Mutating an antibody Fv against a pentapeptide repeat protein

Target, a pentapeptide repeat protein from Chlorogloeopsis fritschii: MIEGILEGCNMEGASLRNAGLGDSTIGDTNLRNANLEGCSGEISMINVELTGAVGFRPSIVFAGYRKLTLPDGRFIADWQTEEI

Starting Fv, numbered sequentially along each chain: VH: EVQLVESGGGLVQPGGSLRLSCAASGFTVSKQRMSWVRQAPGKGLEWVSVINRFGSTQYADSVKGRFTISRHNSKNTLYLQMNSLRAEDTAVYYCARAVFGFDVWGQGTTVTVSS VL: DIVMTQSPSFLSASVGDRVTITCRASQGVSKLGLAWYQQKPGKAPKLLIYAAGYLQSGVPSRFSGSGSGTEFTLTISSLQPEDFATYYCQQADYSGRATFGQGTKLEIK

Modelled complex:
């Protein structure tokens, strides 16, 4: 279960399957190829790498995002100028 | 264009009540963290309260139990209900969107608590 | 609550100078919740830096931030006449509780 703040982590390939994310903030974190299937919660992300991650849903980052690399490799600089 | 406009400030006696409003345009208030910040004359910034998208709230200790943050979703408006006002509550009150830092601020509304 | 202490509280500098303002937290804070603001008299604050080191859109590149743990800095690499203002640091935790530093008033010589 991930709640609180994740900062500067390398979680490439990590399983967050069914994790409760709550109001967490994730920043400067590598989630390449991570498994986000079944995650609950709506969180903030800044400078997070999700290339190849599975189970990501846009609702996961409803609290806001900046400098986000999506599972398909697209980079979003600011959620206010681009939506996923 | 993203914009916040505060209103509802005024002169009130100690022990009195006042409700501040913050009308938002260009984004949906209920989908964002929103905060109130105040600034007493000639003083620095003081965070007052926050409401998150799930309706969970936090308050500065100085106002806890006296102030209530809330929102009205169809009006896209944030509120601050201030009760049991004291002289030290005299300030300009700003509302702010709190996504990453406080990235959008209103112009402020002035509350004066005086006999 | 976490106390944020800025130094210096007052600073006088010339156009073209490099200016550094420091913010110290009473305990370790996440840089993800650390922001810097500029406020001019009679105006609302303006966000300059978020997450300790990321430049807000529309803010000149002469502004930068760095730091982690208990010590954070805002740097203006070449001071311009429009930069006289009061500067605030702010931390926010995961719940959205926040505290501001006491402010640094920057005057241009």
């Amino acid at each position: 279960m991930i709640e609180g703040i994740l900062e500067g982590c390398n979680m490439e390939g990590a399983s967050l399957r069914n994790a409760g994310l709550g109001d967490s903030t994730i920043g400067d974190t590598n989630l390449r190829n991570a498994n986000l299937e079944g995650c609950s919660g709506e969180i903030s992300m800044i400078n997070v790498e999700l290339t190849g991650a599975v189970g990501f849903r846009p609702s996961i980052v409803f609290a806001g995002y900046r400098k986000l690399t999506l599972p398909d490799g697209r980079f979003i600089a600011d959620w206010q100028t681009e939506e996923i | 264009e993203v914009q916040l406009v505060e209103s509802g400030g005024g002169l009130v006696q100690p022990g009195g009540s006042l409700r501040l409003s913050c009308a938002a345009s260009g984004f949906t208030v209920s989908k964002q963290r929103m905060s109130w910040v105040r600034q007493a004359p000639g003083k620095g910034l003081e965070w007052v309260s926050v409401i998150n998208r799930f309706g969970s709230t936090q308050y500065a200790d100085s106002v806890k139990g006296r102030f209530t943050i809330s929102r009205h979703n169809s009006k896209n408006t944030l509120y601050l209900q201030m009760n049991s006002l004291r002289a030290e509550d005299t300030a300009v009150y700003y509302c702010a969107r709190a996504v990453f830092g406080f990235d959008v601020w209103g112009q402020g509304t002035t509350v004066t608590v005086s006999s | 609550d976490i106390v944020m202490t800025q130094s210096p509280s007052f600073l006088s500098a010339s156009v073209g100078d490099r200016v550094t303002i420091t913010c110290r937290a009473s305990q370790g804070v996440s840089k993800l919740g650390l922001a810097w603001y500029q406020q001019k008299p009679g105006k609302a604050p303006k966000l300059l830096i978020y997450a300790a080191g990321y430049l807000q859109s529309g803010v000149p590149s002469r502004f930068s931030g760095s730091g982690s743990g208990t010590e954070f800095t805002l740097t203006i690499s070449s001071l311009q006449p429009e930069d006289f203002a009061t500067y605030y640091c702010q931390q926010a935790d995961y719940s959205g509780r926040a505290t501001f530093g006491q402010g640094t008033k920057l005057e241009i010589k």

Every structure and binding outcome here is computed rather than measured.

Trial 1. Q: The starting design is the first reference. Heavy-chain R53 forms a salt bridge with target E42, heavy-chain V99 touches target W79, and heavy-chain F100 and light-chain Y50 pack around target I46 and R66. Do heavy-chain R53Q, V99A and F100L with light-chain Y50P weaken the predicted interaction? A: Yes, greatly. No reliable pose emerges, and no single mutation can be blamed.

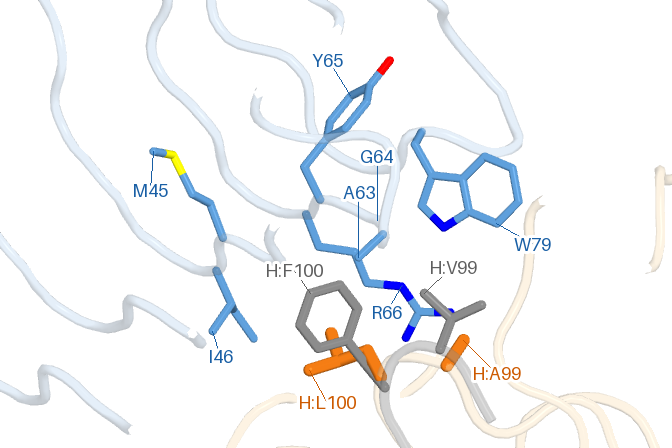
Heavy-chain F100L and V99A near target I46, R66 and W79, overlaid on the reference pose, with old side chains gray, new ones orange and target residues blue. Dashes in these pictures mark polar contacts in a single prediction; the text goes by what most predictions agree on, which may be fewer bonds.

Trial 2. Q: Heavy-chain F100 lies against target S44 to I46 and G64 to R66. Could you advise whether F100N weakens or strengthens the modelled grip? A: It weakens it, leaving the pose uncertain. A small polar amide probably cannot replace the ring's broad packing.

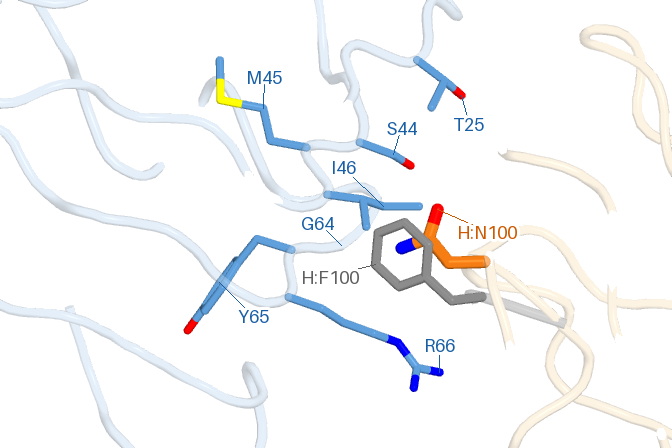
Heavy-chain F100N near target S44, I46 and R66.

Trial 3. Q: Heavy-chain F100 and light-chain Y50 share target I46 and R66, while light-chain S30 and Y94 share target I5. Rate heavy-chain F100L with light-chain S30D, Y50T and Y94I as positive, negative or null for predicted affinity. A: Strongly negative, most likely, with no dependable pose. Losing several aromatic rings together may remove too much packing.

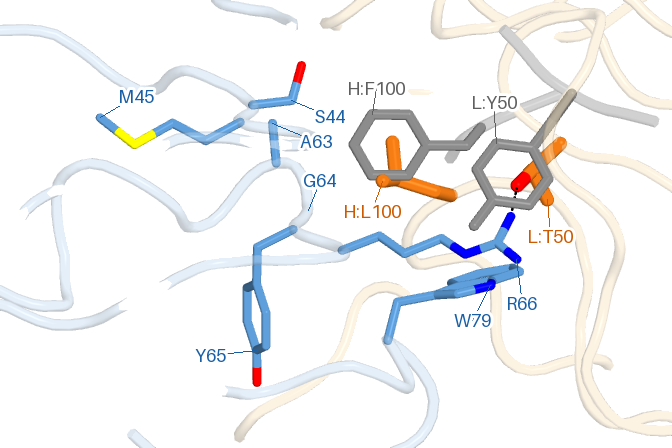
Heavy-chain F100L and light-chain Y50T near target Y65 and R66.

Trial 4. Q: Light-chain Y54 hydrogen-bonds to target D28 and N47 and packs against I46 and K67. Does the Y54E variant lose predicted affinity? A: Yes, and its placement is uncertain. Glutamate lacks the ring and may be repelled by target D28.

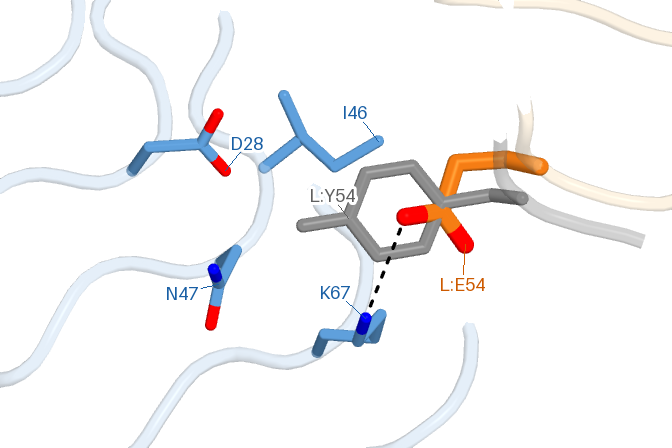
Light-chain Y54E near target D28, I46, N47 and K67.

Trial 5. Q: Heavy-chain Q32 touches target W79, light-chain K31 holds target E7, and light-chain G33 and G96 make no steady contact. Do heavy-chain Q32K and light-chain K31Y, G33R and G96F weaken the computed interaction? A: No, it tightens greatly, and this becomes the reference. Heavy-chain K32 adds a hydrogen bond to the target's F62 backbone. Light-chain Y31 adds one to target D28, R33 reaches target I5 and T25, and F96 covers target D23. Filling unused space plausibly helps, though this trial cannot apportion credit.

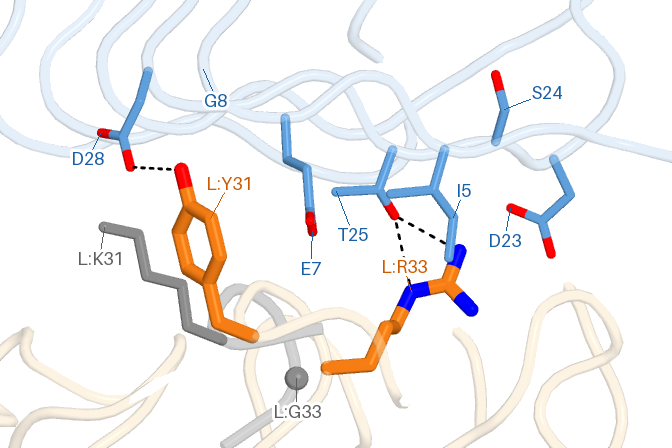
Light-chain K31Y and G33R near target I5, E7, T25 and D28.

Trial 6. Q: Light-chain S30, in CDR-L1, touches target I5 and hydrogen-bonds to E7. Does S30Y weaken or strengthen the predicted grip? A: It strengthens it, giving a new reference. The ring packs on both residues, while light-chain L32 and R33 gain hydrogen bonds involving backbone atoms, with target E7 and D23 respectively. Broader packing may settle the whole loop.

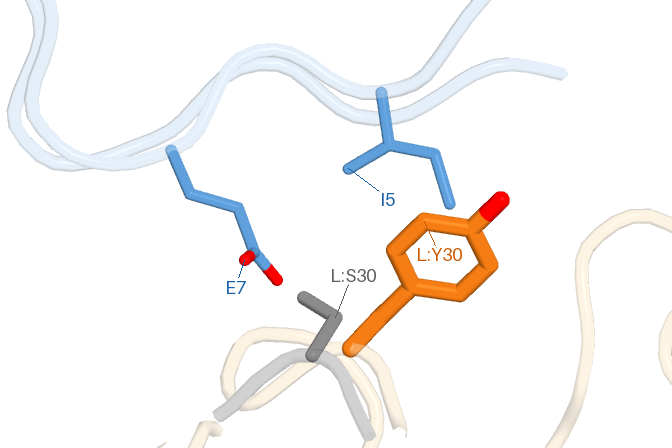
Light-chain S30Y beside target I5 and E7.

Trial 7. Q: Light-chain A51, in CDR-L2, only grazes target I46. Rate A51V as positive, negative or null for expected affinity. A: Strongly negative, most likely. No trustworthy pose remains, perhaps because there is no room for a branched side chain.

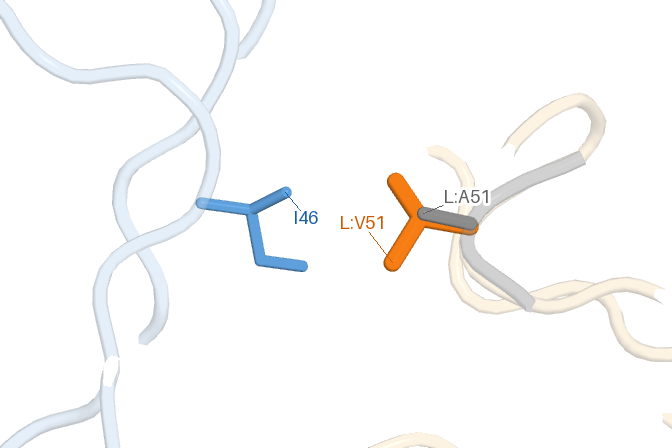
Light-chain A51V beside target I46, overlaid on the reference pose.

Trial 8. Q: Light-chain Y31 packs on target E7 and D28 and hydrogen-bonds to both and to the G8 backbone. Does the Y31K variant lose predicted affinity? A: Yes, a great deal. Lysine hardly reaches either acid, and neighbouring tyrosines lose packing. Opposite charge apparently cannot replace tyrosine's fit, which supports Y31's contribution in trial 5.

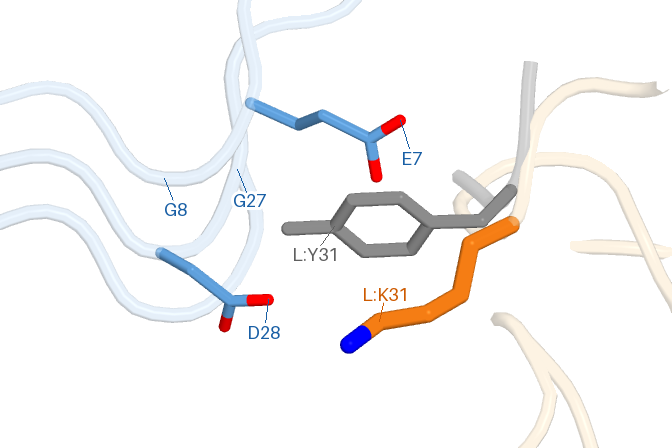
Light-chain Y31K near target E7, G8 and D28.

Trial 9. Q: Does Y31H, at that same light-chain contact with target E7, G8 and D28, weaken the modelled interaction? A: Yes, greatly. Histidine hydrogen-bonds to both acids but loses the G8 bond and the packing on D28. Tyrosine's longer reach and hydroxyl seem to matter.

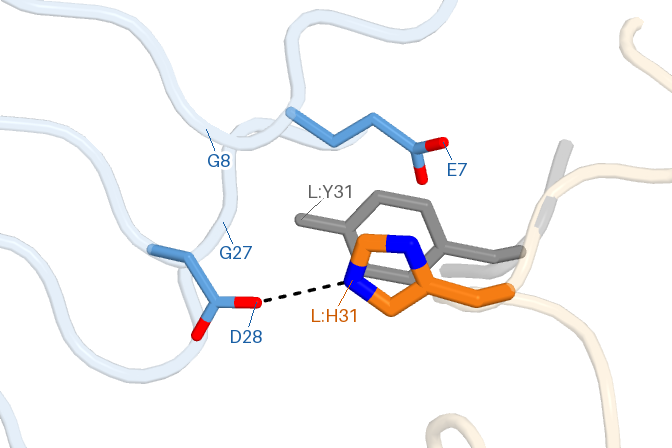
Light-chain Y31H near target E7, G8 and D28.

Trial 10. Q: Heavy-chain R53 pairs with target E42, heavy-chain D103 grazes target R66, light-chain Y50 holds target I46 and R66, and light-chain Y94 covers target G4, I5 and S24. Do heavy-chain R53G and D103S with light-chain Y50K and Y94R weaken or strengthen the computed grip? A: They weaken it sharply, and the pose is unresolved. Lost rings and positive charge beside target R66 are possible causes.

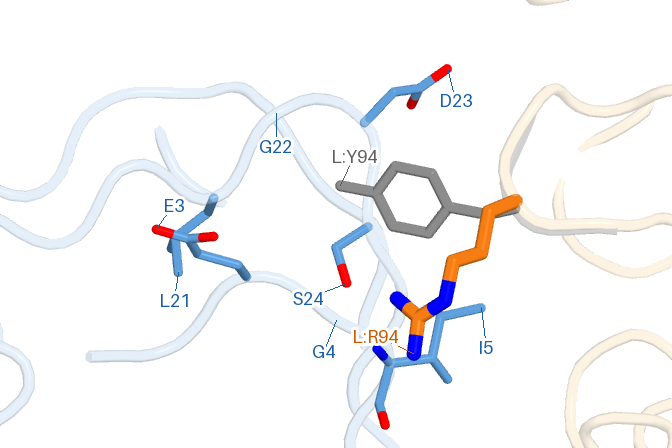
Light-chain Y94R near target G4, I5 and S24, overlaid on the reference pose.

Trial 11. Q: Light-chain Y31 and L32 hold target E7, while light-chain Y50 and Y54 flank target I46. Rate Y31R, L32F, Y50R and Y54H together for predicted affinity. A: Strongly negative, most likely, with no reliable pose. Both contact patches change at once, so the cause cannot be isolated.

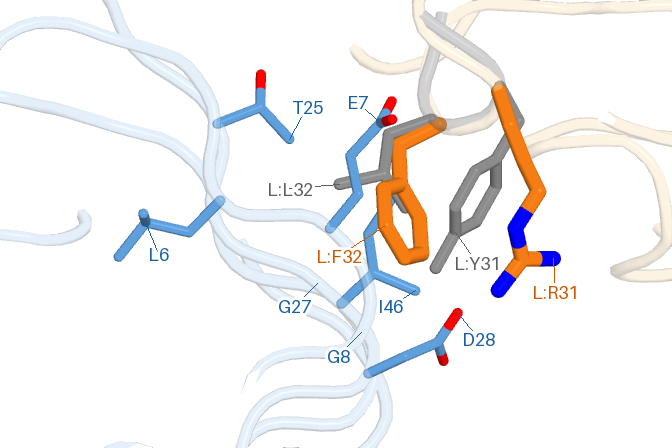
Light-chain L32F and Y31R near target E7, T25 and D28, overlaid on the reference pose.

Trial 12. Q: Light-chain Y30 rests on target I5 and E7. Does the Y30K variant lose expected affinity? A: Yes. Lysine touches both, but light-chain R33 loses its bond to the target's D23 backbone. A flexible chain may support the loop less well than a ring.

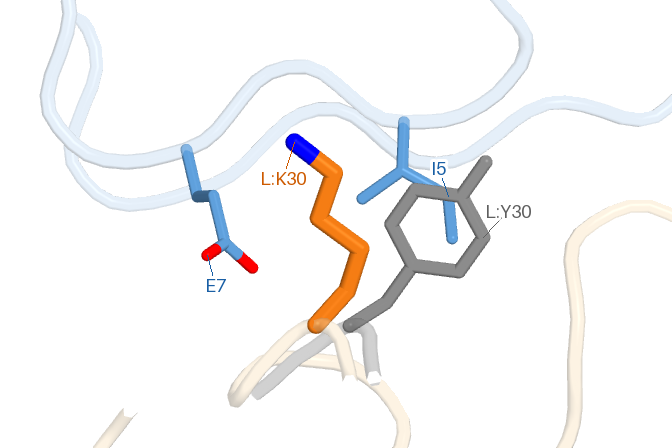
Light-chain Y30K beside target I5 and E7.

Trial 13. Q: Heavy-chain R33 and light-chain F96 meet target D23, heavy-chain F54 touches target E42, and light-chain Y30 covers target I5 and E7. Do heavy-chain R33Y and F54L with light-chain Y30F and F96L weaken the predicted interaction? A: No, it is essentially unaffected, and the reference stays. Heavy-chain Y33 trades a salt bridge for a hydrogen bond and packing, and L54 loses contact. Light-chain F30 and L96 keep their partners. The hydroxyl at position 30 looks dispensable, although effects could cancel.

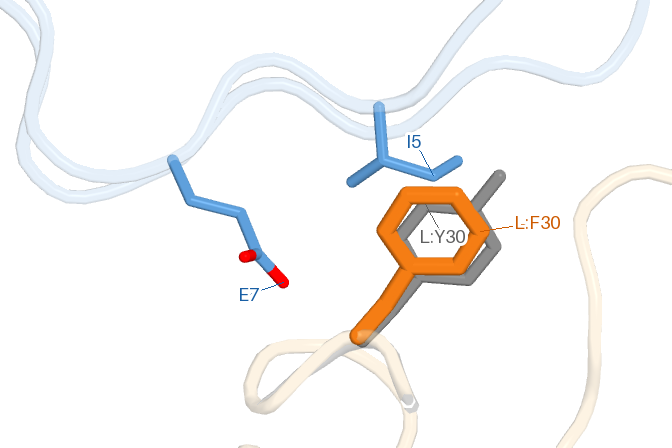
Light-chain Y30F beside target I5 and E7.

Trial 14. Q: Heavy-chain F54 touches target E42, while light-chain Y30, Y31 and R33 span target I5, E7, D23, T25 and D28. Do heavy-chain F54A and light-chain Y30S, Y31K and R33F weaken or strengthen the modelled grip? A: They weaken it greatly. Heavy-chain A54 loses contact, and light-chain F33 packs without arginine's hydrogen bonds. New salt bridges, including light-chain K31 to target D28, apparently cannot offset the losses, consistent with trials 6 and 8.

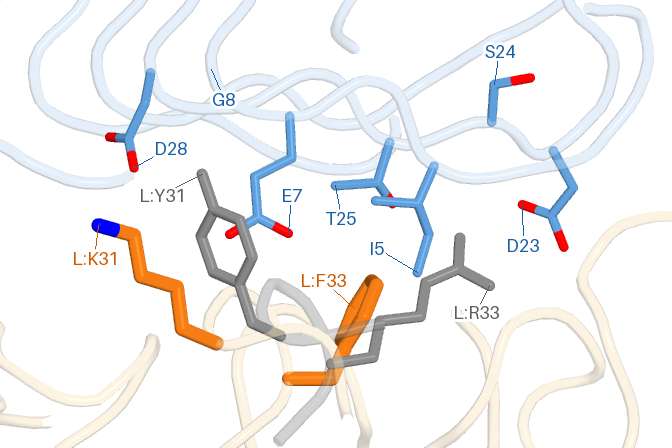
Light-chain Y31K and R33F near target E7, T25 and D28.

Trial 15. Q: Light-chain L32 packs on target E7 and T25 to G27, with a backbone hydrogen bond to E7. Rate L32F for computed affinity. A: Strongly negative, most likely, leaving no credible pose. The ring is probably too bulky against these strands.

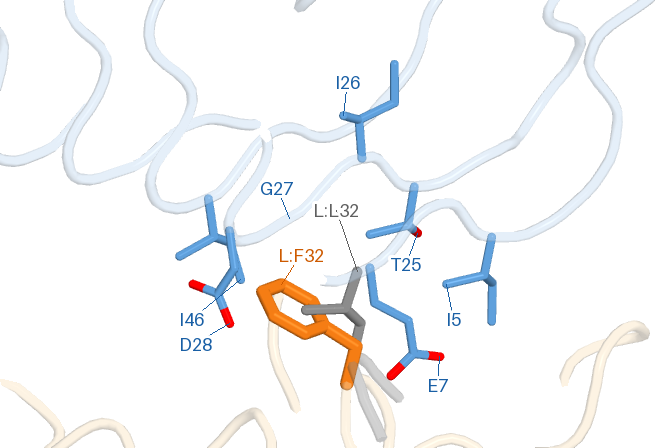
Light-chain L32F near target E7, T25, I26 and G27.

Trial 16. Q: Heavy-chain R53 forms a salt bridge with target E42 and packs on F62 and A63. Does the R53H variant lose predicted affinity? A: No, affinity is about preserved, and the reference stays. Histidine merely packs on E42, suggesting that the salt bridge contributes little.

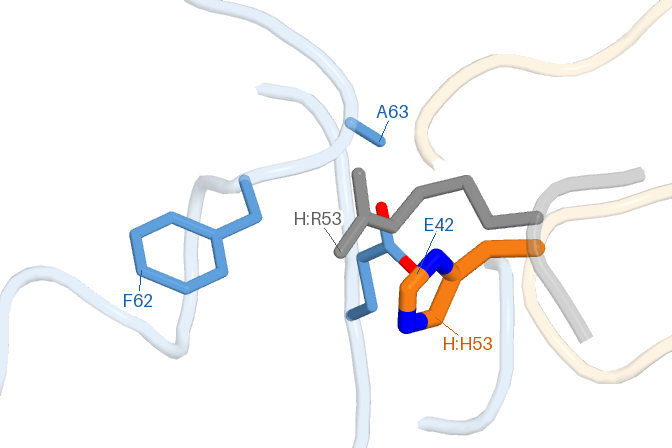
Heavy-chain R53H near target E42, F62 and A63.

Trial 17. Q: Light-chain Y30 covers target I5 and E7. Does Y30V weaken the expected interaction? A: Yes. Valine keeps I5 but misses E7, so hydrophobicity without a ring's breadth seems insufficient.

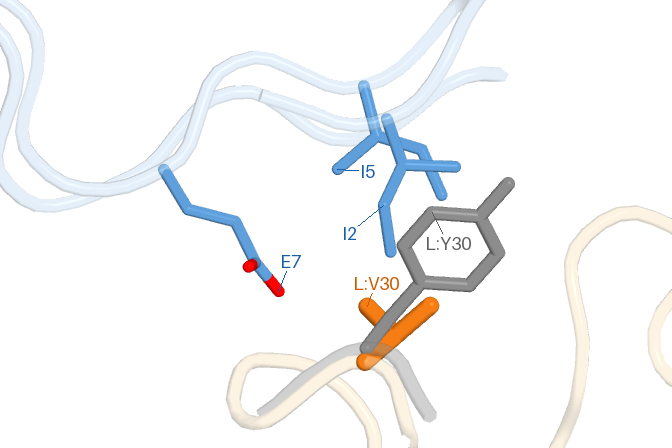
Light-chain Y30V beside target I5 and E7.

Trial 18. Q: Light-chain F96, in CDR-L3, packs on target D23. Does F96K weaken or strengthen the predicted grip? A: It weakens it. Lysine makes no lasting contact despite the nearby acid, so nonpolar packing seems more useful here than charge.

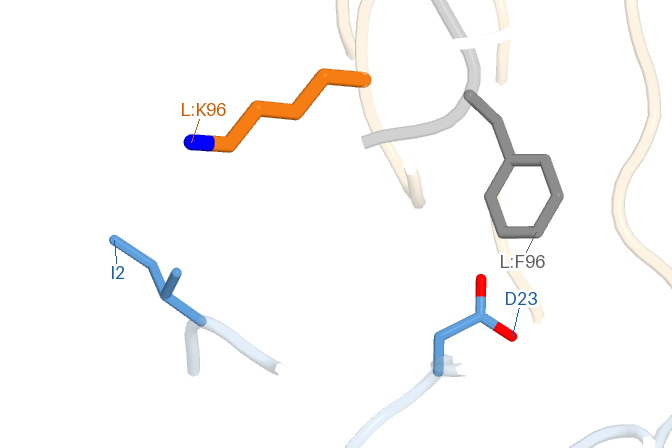
Light-chain F96K near target I2 and D23.

The best design comes from trial 6 and is predicted to bind far better than the start. It carries heavy-chain Q32K and light-chain S30Y, K31Y, G33R and G96F.

Final sequence: VH: EVQLVESGGGLVQPGGSLRLSCAASGFTVSKKRMSWVRQAPGKGLEWVSVINRFGSTQYADSVKGRFTISRHNSKNTLYLQMNSLRAEDTAVYYCARAVFGFDVWGQGTTVTVSS VL: DIVMTQSPSFLSASVGDRVTITCRASQGVYYLRLAWYQQKPGKAPKLLIYAAGYLQSGVPSRFSGSGSGTEFTLTISSLQPEDFATYYCQQADYSFRATFGQGTKLEIK

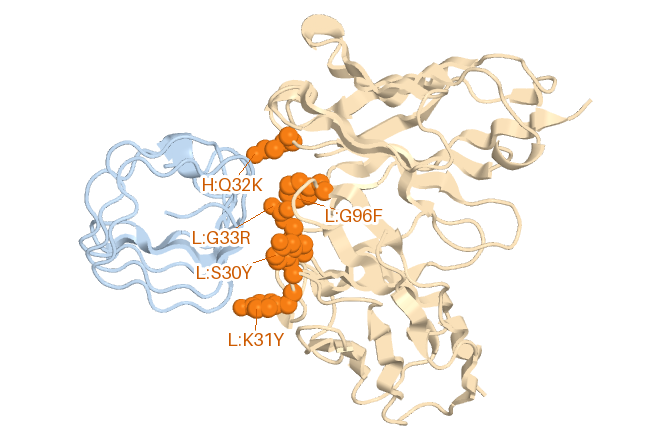
The final complex, with the target pale blue, the binder pale orange and side chains changed from the start as orange spheres.

The predictions favor shape-matched packing over simple charge pairing. Against target I5, E7, T25 and D28, they favor an aromatic ring at light-chain 30, tyrosine at 31 and leucine at 32. Around target I46, N47 and R66, they favor keeping heavy-chain F100, light-chain Y54 and a small light-chain A51. Beside target D23, light-chain 96 suits a nonpolar residue.

Heavy-chain K32 and light-chain R33, Y50 and Y94 also make contacts in the final model, but none is tested alone. Heavy-chain 53 tolerates histidine. The predictions argue against extra bulk at light-chain 32 or 51, acid at light-chain 54, and lysine at light-chain 30, 31 or 96, however acidic the neighbouring target surface.